# Shaping a Minibinder for a Phage Tail Assembly Chaperone

The target is a phage tail assembly chaperone from Pelagibacterium sp., or possibly one domain of it. The binding site is mostly helical and includes a short loop.

Target sequence: MTWTPDPSIIITAEQKAGAQQEHAWATLRAERDRLFEETRWLVERHTEELLLGRATTLSASEYADLLAYRQDLRDLPENTIDAAEVVWPEKPEV

Starting 90-residue binder: SMSLEEKIAQVKALAEAFRDRFKDDEAVQRIARALLELIKEYESISLREFRRQLEEIAEQARDAGNPALDALREFIDDLIDVVAEEEASS

Predicted structure:
């Protein structure tokens, strides 16, 4: 007596590769969003310091570097060809 | 609180930093350079005209989803408020 698996539960190599690609893109977007949110408080602090008339913690150059990093993060999915080989922008030392 | 001239110097420094840092962002280049040109000549125009031109630049900086433009607009708006306060006291 032999048993054969139900054809409906067999996952093809093509279906598995597609699922892996979808997961890689979802992982990239999730990490991008986490890094974007992680740096939001630095932007908010700079704005608040300015509005309150206080000396800012970041210089204008440091602030521009922070915003450039955040812009690179926002553009990362559009500028990445292969999610499994994504190149992450370097986080500024602020 | 910052004087008008101190605020102008602050915004000038930010515009110069953004011009230098965002060389490949044509919108940031356009806004930063327009702001720097206006600042060069603010003493030769009225505060009302200075504010009007700042408002024009701020409107041109409305490009949602560009963090650098959003930041520039915030600082332009803050400068506009300072100019309006100076207008009211003169």
């Amino acid at each position: 007596m032999t048993w054969t698996p139900d054809p409906s539960i067999i996952i093809t190599a093509e279906q598995k590769a597609g699922a892996q690609q979808e997961h890689a893109w979802a992982t990239l977007r999730a990490e991008r969003d986490r890094l974007f949110e992680e740096t939001r408080w630095l932007v908010e602090r700079h704005t608040e310091e300015l509005l309150l008339g206080r000396a800012t913690t970041l210089s204008a150059s440091e602030y521009a570097d922070l915003l450039a990093y955040r812009q690179d993060l926002r553009d990362l999915p559009e500028n990445t060809i292969d999610a499994a080989e994504v190149v992450w922008p370097e986080k500024p030392e602020v | 609180s910052m004087s008008l001239e101190e605020k102008i110097a602050q915004v000038k420094a930010l515009a110069e930093a953004f011009r230098d840092r965002f060389k490949d962002d044509e919108a940031v280049q356009r806004i930063a350079r327009a702001l720097l040109e206006l600042i060069k000549e603010y003493e030769s125009i009225s505060l009302r005209e200075f504010r009007r031109q700042l408002e024009e630049i701020a409107e041109q900086a409305r490009d949602a989803g560009n963090p650098a433009l959003d930041a520039l607009r915030e600082f332009i708006d803050d400068l506009i408020d300072v100019v309006a306060e100076e207008e009211a006291s003169s």

All structures shown here, and all gains, losses and ties, are computed rather than measured.

The binder initially rests its first and fourth helices against nonpolar target residues, including Leu50, Ala60, Tyr63 and Leu67. Each mutant changes the running best, beginning with the starting design.

## Mutant 1

Problem: Would you keep the K12R+F18I+D78A mutant or drop it?

Solution: Drop it; predicted binding suffers. In the starting binder, Phe18 lies against the target's Tyr63, Ala64 and Leu67, Asp78 meets its Leu51, and Lys12 has no lasting contact. The mutant cannot be placed reliably, so its contacts are unknown.

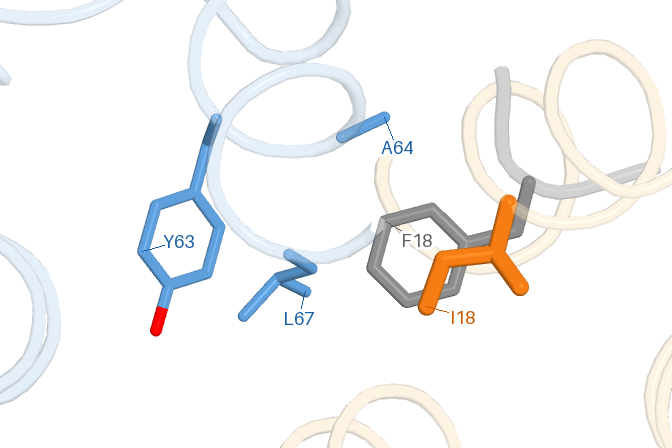
F18I beside the target's Tyr63, Ala64 and Leu67, with the old side chain gray, the new one orange and target residues blue. These views use one predicted model apiece and draw its polar contacts as dashes; the description keeps to bonds found in a majority of the models.

## Mutant 2

Problem: Assume F22I+G65N+A71I were introduced. Is binding predicted to drop?

Solution: Yes, it is predicted to drop. The binder's Phe22 covers the target's Leu67 and Ala68, Gly65 hydrogen-bonds through its backbone to target Arg74, and binder Ala71 meets target Tyr63. Lost ring contact or crowding could be responsible, but no dependable pose emerges.

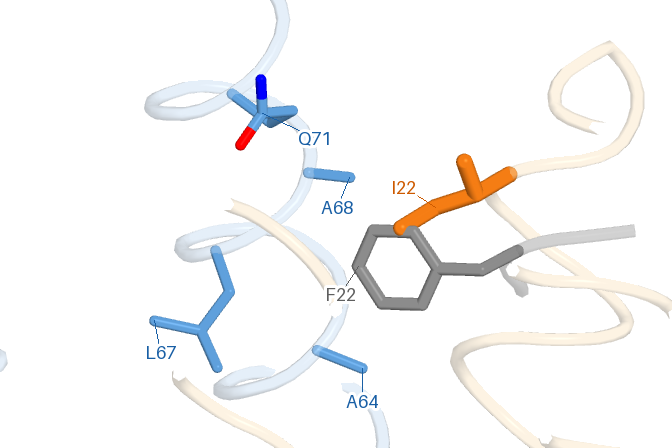
F22I near the target's Ala64, Leu67, Ala68 and Gln71.

## Mutant 3

Problem: Is the D78A mutant predicted to bind more tightly than the running best?

Solution: No, predicted binding is essentially unchanged, and the change is not kept. Alanine gives up the binder's Asp78 contact with target Leu51, which apparently contributes little.

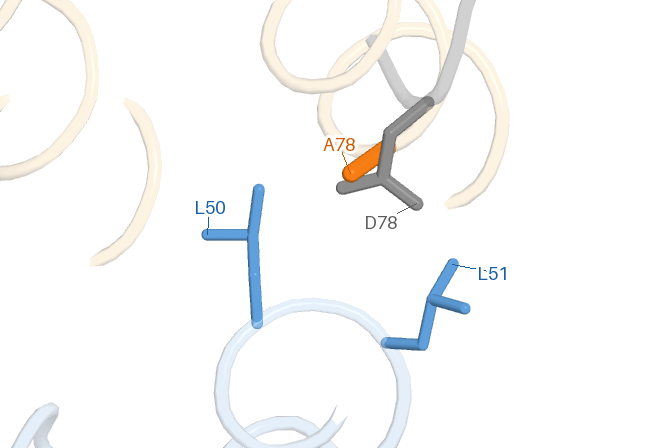
D78A near the target's Leu50 and Leu51.

## Mutant 4

Problem: Would you keep K7Y+F18G+P67F or drop it?

Solution: Drop it; computed binding weakens. The binder's Lys7 only grazes target Leu50, while Pro67 sits against target Gln71 and Arg74. Glycine removes the binder's Phe18 side chain entirely, a plausible cost, though the uncertain pose cannot confirm it.

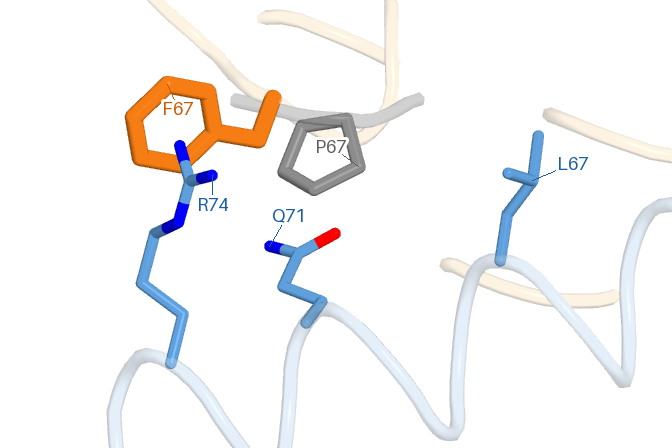
P67F laid onto the earlier pose, beside the target's Leu67, Gln71 and Arg74.

## Mutant 5

Problem: Assume L14A+N66D+D78A were introduced. Is binding predicted to drop?

Solution: Yes, a drop is predicted, with no trustworthy pose. Alanine shortens the binder's Leu14, which rests on target Ala60, and aspartate adds charge where Asn66 brushes target Gln71 and Arg74. Since D78A alone is neutral, suspicion falls on these changes.

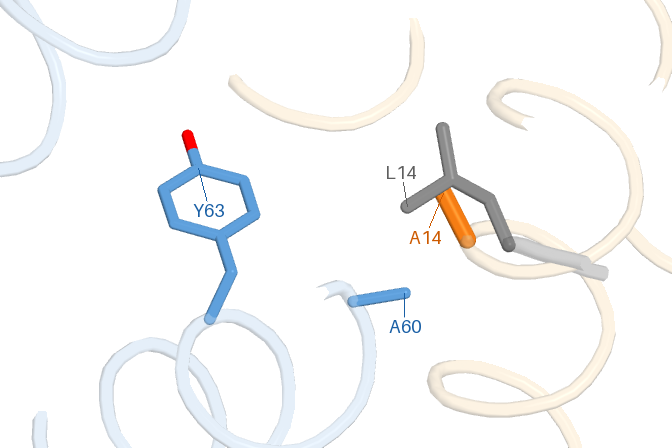
L14A near the target's Ala60 and Tyr63.

## Mutant 6

Problem: Is the F18I mutant predicted to bind more tightly than the running best?

Solution: No; predicted binding is weaker, and the placement becomes uncertain. This isolated change suggests that the starting binder relies on its Phe18 ring to cover the target's Tyr63, Ala64 and Leu67. Isoleucine is also nonpolar, but smaller and branched near the backbone.

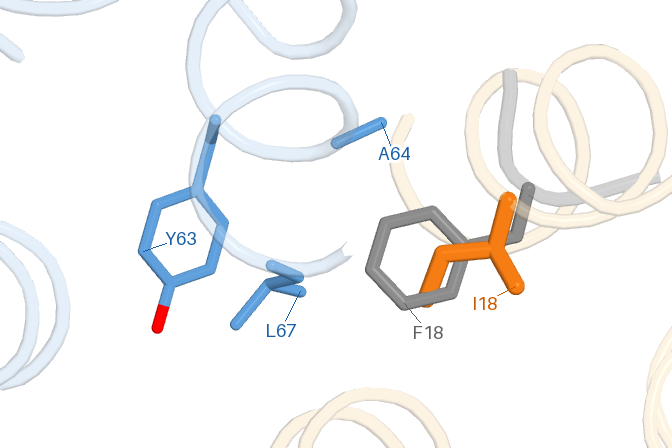
F18I against the target's Tyr63, Ala64 and Leu67.

## Mutant 7

Problem: Would you keep Q10N+F18Y+A71V or drop it?

Solution: Drop it; modelled binding suffers. The changes shorten the binder's Gln10 beside target Leu50, then add a hydroxyl to Phe18 and bulk to Ala71, both beside target Tyr63. Without a credible pose, their effects remain unresolved.

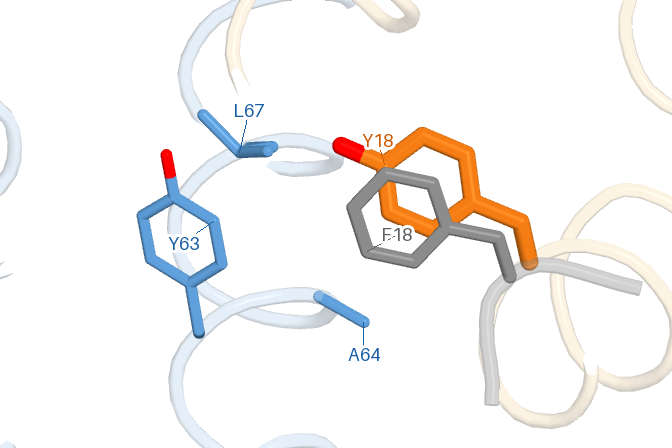
F18Y laid onto the earlier pose, beside the target's Tyr63, Ala64 and Leu67.

## Mutant 8

Problem: Assume A13V+F18W+D25S were introduced. Is binding predicted to drop?

Solution: Yes, it is predicted to fall. The binder's Ala13 and Asp25 only skim target Ala60 and Gln71, respectively. Tryptophan may be too large for the space Phe18 occupies, but the mutant has no reliable placement to check.

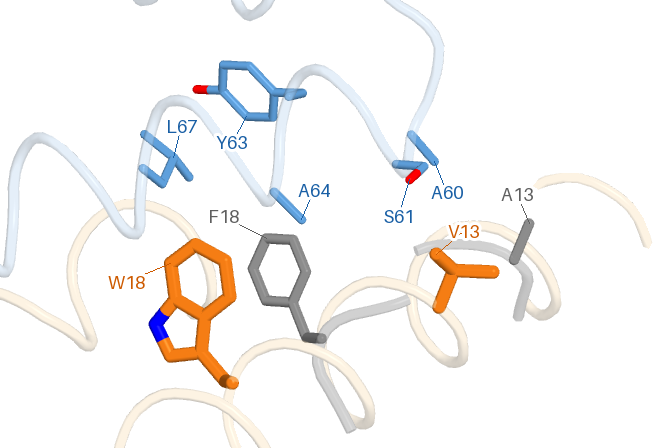
F18W+A13V near the target's Ala60, Ser61, Tyr63, Ala64 and Leu67.

## Mutant 9

Problem: Is F18I+R21K+N66D predicted to bind more tightly than the running best?

Solution: No; computed binding is weaker, and the pose is doubtful. The binder's Arg21 lies across target Ala64 and Ala68 and forms a salt bridge with target Asp65. Lysine keeps the charge with less reach, but F18I alone could explain the loss.

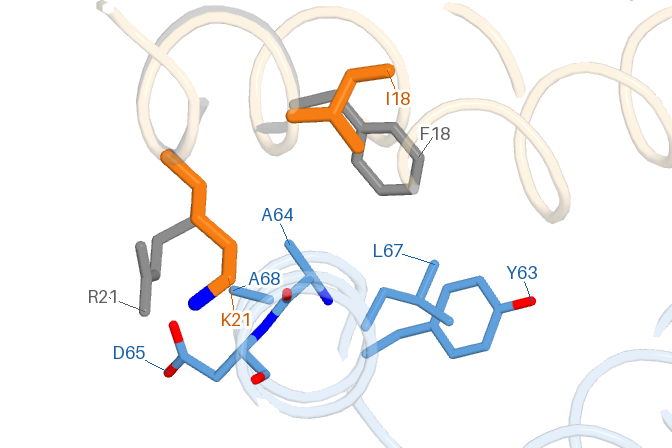
R21K+F18I laid onto the earlier pose, beside the target's Tyr63, Ala64, Asp65, Leu67 and Ala68.

## Mutant 10

Problem: Would you keep M2L+P67E+D78A or drop it?

Solution: Keep it; predicted binding improves greatly, making this the running best. Where the binder's Pro67 merely rested on target Gln71 and Arg74, Glu67 forms salt bridges with Arg70 and Arg74, matching their positive charge. Binder Leu2, unlike the methionine before it, touches target Arg54 and makes a backbone hydrogen bond with Gly53. Binder Ala78 meets target Leu50.

Some contacts disappear, including the binder's Gly65 bond to target Arg74. The salt bridges plausibly help, but this combined mutant cannot assign credit.

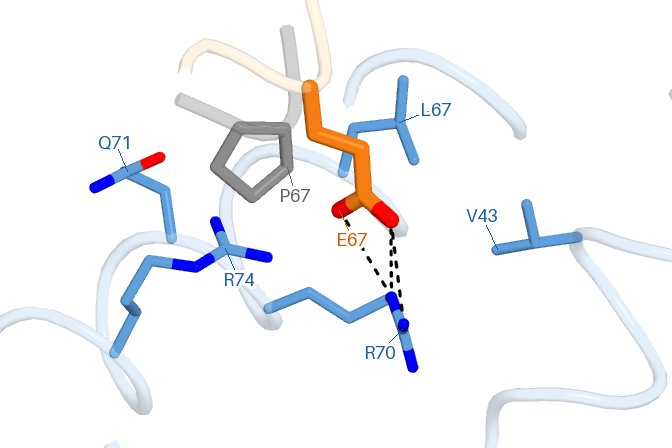
P67E among the target's Val43, Leu67, Arg70, Gln71 and Arg74.

## Mutant 11

Problem: Assume Q10E+G65N+E67T were introduced. Is binding predicted to drop?

Solution: Yes, it is predicted to drop sharply. The binder's Asn65 and Thr67 hydrogen-bond to target Gln71, and Glu10 meets target Leu50. However, neutral threonine forfeits both salt bridges, and binder Leu2 loses its bond to target Gly53. The new contacts apparently cannot compensate.

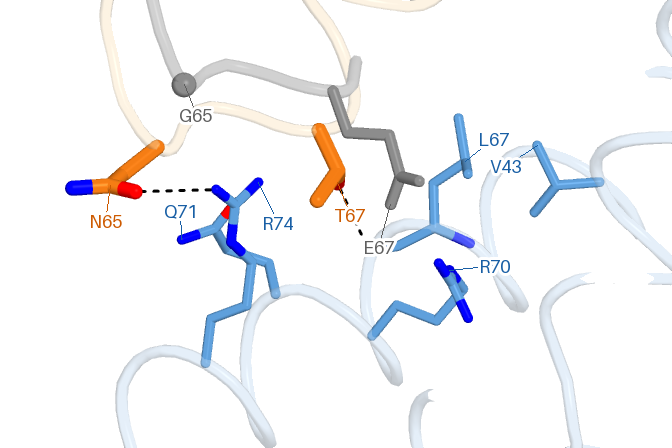
E67T+G65N near the target's Val43, Leu67, Arg70, Gln71 and Arg74.

## Mutant 12

Problem: Is F18Y+E67D+F75S predicted to bind more tightly than the running best?

Solution: No; predicted binding is far weaker, with no convincing pose. The changes add a hydroxyl to the binder's Phe18, shorten Glu67 and remove the Phe75 ring from target His46 and Leu50. Any of these could contribute.

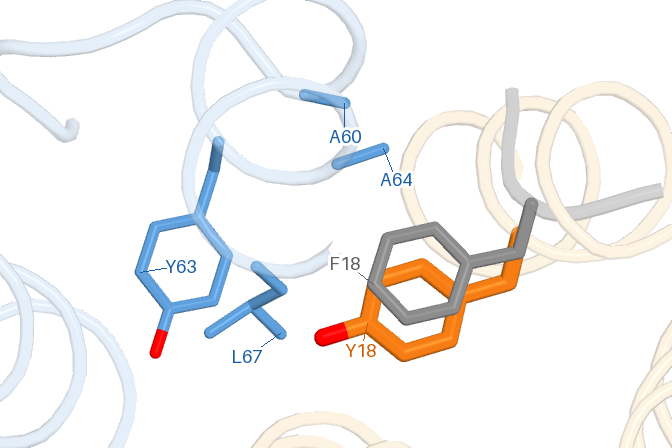
F18Y near the target's Ala60, Tyr63, Ala64 and Leu67.

## Mutant 13

Problem: Would you keep L14V or drop it?

Solution: Drop it; computed binding suffers. The binder's Val14 still touches target Ala60. Elsewhere, binder Ala78 leaves target Leu50, while binder Glu74 gains a hydrogen bond to target Thr47. Valine's shorter reach or lower helix preference may explain the loss.

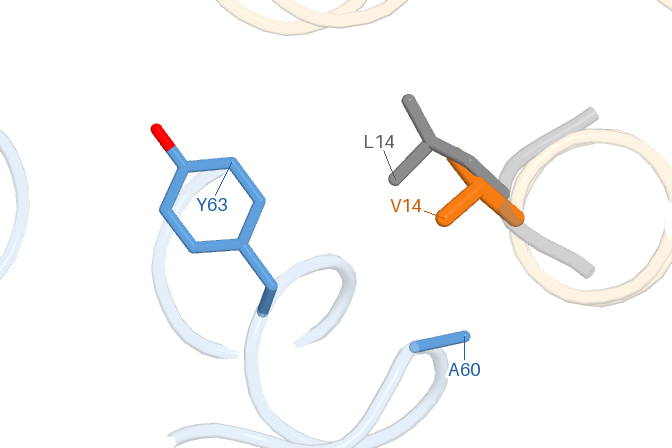
L14V beside the target's Ala60 and Tyr63.

## Mutant 14

Problem: Assume E74D were introduced. Is binding predicted to drop?

Solution: No, it is predicted to rise, and this becomes the running best. Both acids barely reach target Thr47, so direct contacts do not explain the gain. The shorter one may let the binder settle differently: its Lys7 and Gln10 now hydrogen-bond to the target backbone at Leu50 and Arg54, respectively, and its Phe75 trades target His46 for Tyr63.

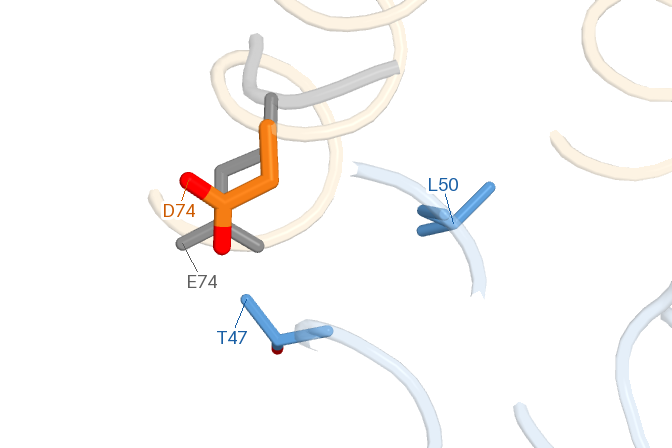
E74D near the target's Thr47 and Leu50.

## Mutant 15

Problem: Is the D81N mutant predicted to bind more tightly than the running best?

Solution: No, predicted binding stays level, so the running best stands. The binder's Asp81 has no steady contact, and asparagine only brushes target Leu51. Charge seems unimportant at this edge.

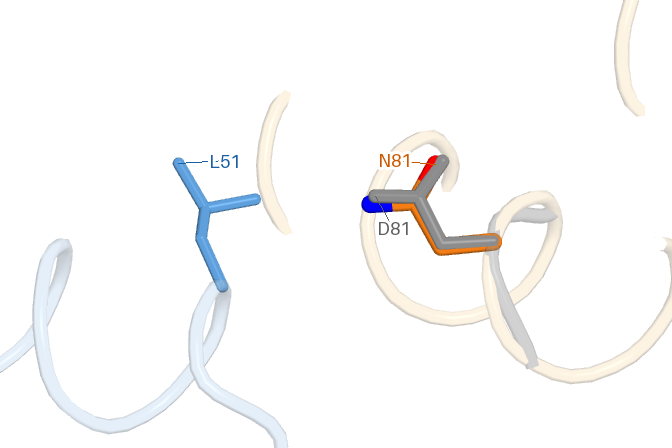
D81N near the target's Leu51.

## Mutant 16

Problem: Would you keep L2F+K7R+E67P or drop it?

Solution: Drop it; modelled binding suffers badly, and the binder shifts. Its Pro67 touches target Arg70 and Arg74 but cannot form salt bridges. Binder Phe2 lacks the backbone bond to target Gly53, and Arg7 bonds to the target backbone at Leu51 instead of Leu50. The binder's Leu14 and Ala17 both leave target Ala60.

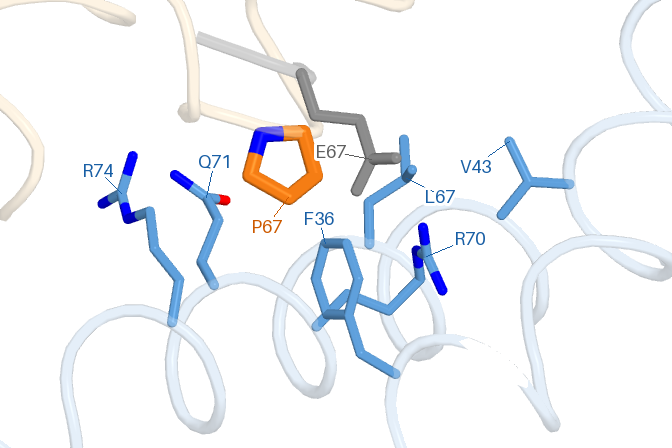
E67P among the target's Phe36, Val43, Leu67, Arg70, Gln71 and Arg74.

## Mutant 17

Problem: Assume E67D were introduced. Is binding predicted to drop?

Solution: Yes, a steep drop is predicted. The binder's Asp67 keeps the salt bridge to target Arg74 but loses the one to Arg70, along with packing against target Leu67. The charge is unchanged, so glutamate's extra length appears to matter.

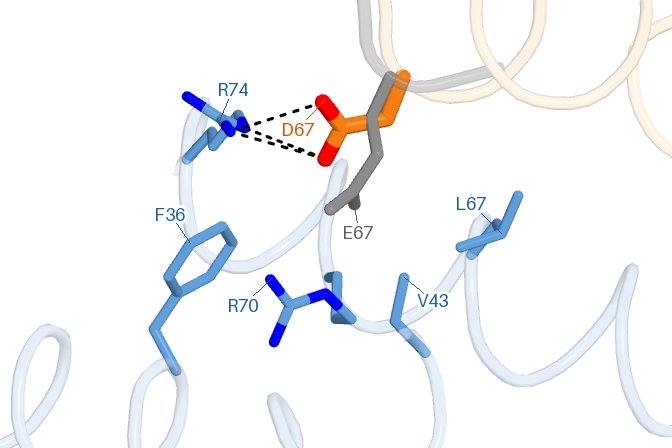
E67D among the target's Phe36, Val43, Leu67, Arg70 and Arg74.

## Mutant 18

Problem: Is K7Q+F18I+A64S predicted to bind more tightly than the running best?

Solution: Yes, it is predicted to bind more tightly and is kept. The binder's Gln7 rests on target Gly53, giving up lysine's bond to Leu50. Binder Ile18 retains only the contact with target Leu67, and binder Ser64, like alanine, makes no lasting contact.

Meanwhile, binder Leu2 gains packing against target Gly53 and Ala55, and Gln10 bonds to the target's Thr56 backbone. Stronger anchoring elsewhere may make the Phe18 ring dispensable, but no single change can be credited.

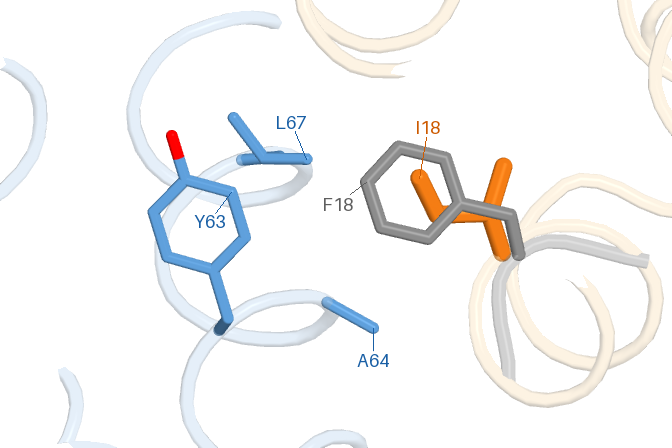
F18I beside the target's Tyr63, Ala64 and Leu67.

## What the target wants

The best design overall carries M2L+K7Q+F18I+A64S+P67E+E74D+D78A. Its modelled interface is confident, and its predicted binding far exceeds that of the starting design.

Final sequence: SLSLEEQIAQVKALAEAIRDRFKDDEAVQRIARALLELIKEYESISLREFRRQLEEIAEQARDSGNEALDALRDFIDALIDVVAEEEASS

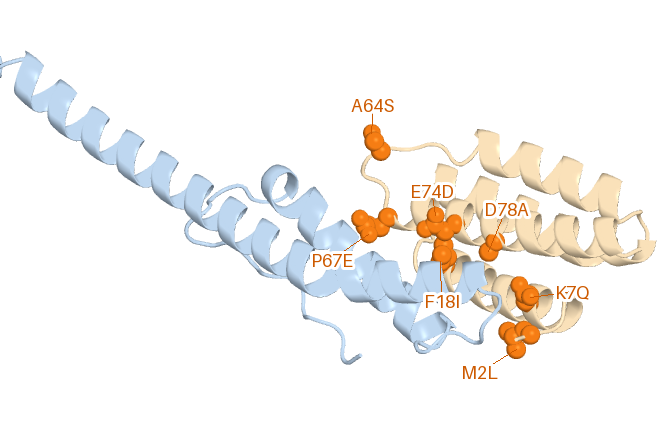
The final complex, with the target pale blue, the binder pale orange and changed side chains as orange spheres.

The predictions most clearly favor glutamate at binder position 67, long enough to pair with both target Arg70 and Arg74. At the opposite charge, binder Arg21 pairs with target Asp65, though its contribution is never isolated.

They also favor a nonpolar center, with the binder's Leu14, Phe22, Phe75 and Ala78 covering the target's Leu50, Leu51, Ala60, Tyr63 and Leu67. Binder position 18 depends on context: the starting design prefers phenylalanine, while the final one accommodates isoleucine. In the favored model, binder Leu2 and Gln10 hold the target's Gly53–Thr56 loop through its backbone, and the shorter acid, binder Asp74, hydrogen-bonds to target Thr47.

The predictions argue against shortening or neutralizing the binder's Glu67, shrinking its Leu14, or replacing its Phe18 without support elsewhere.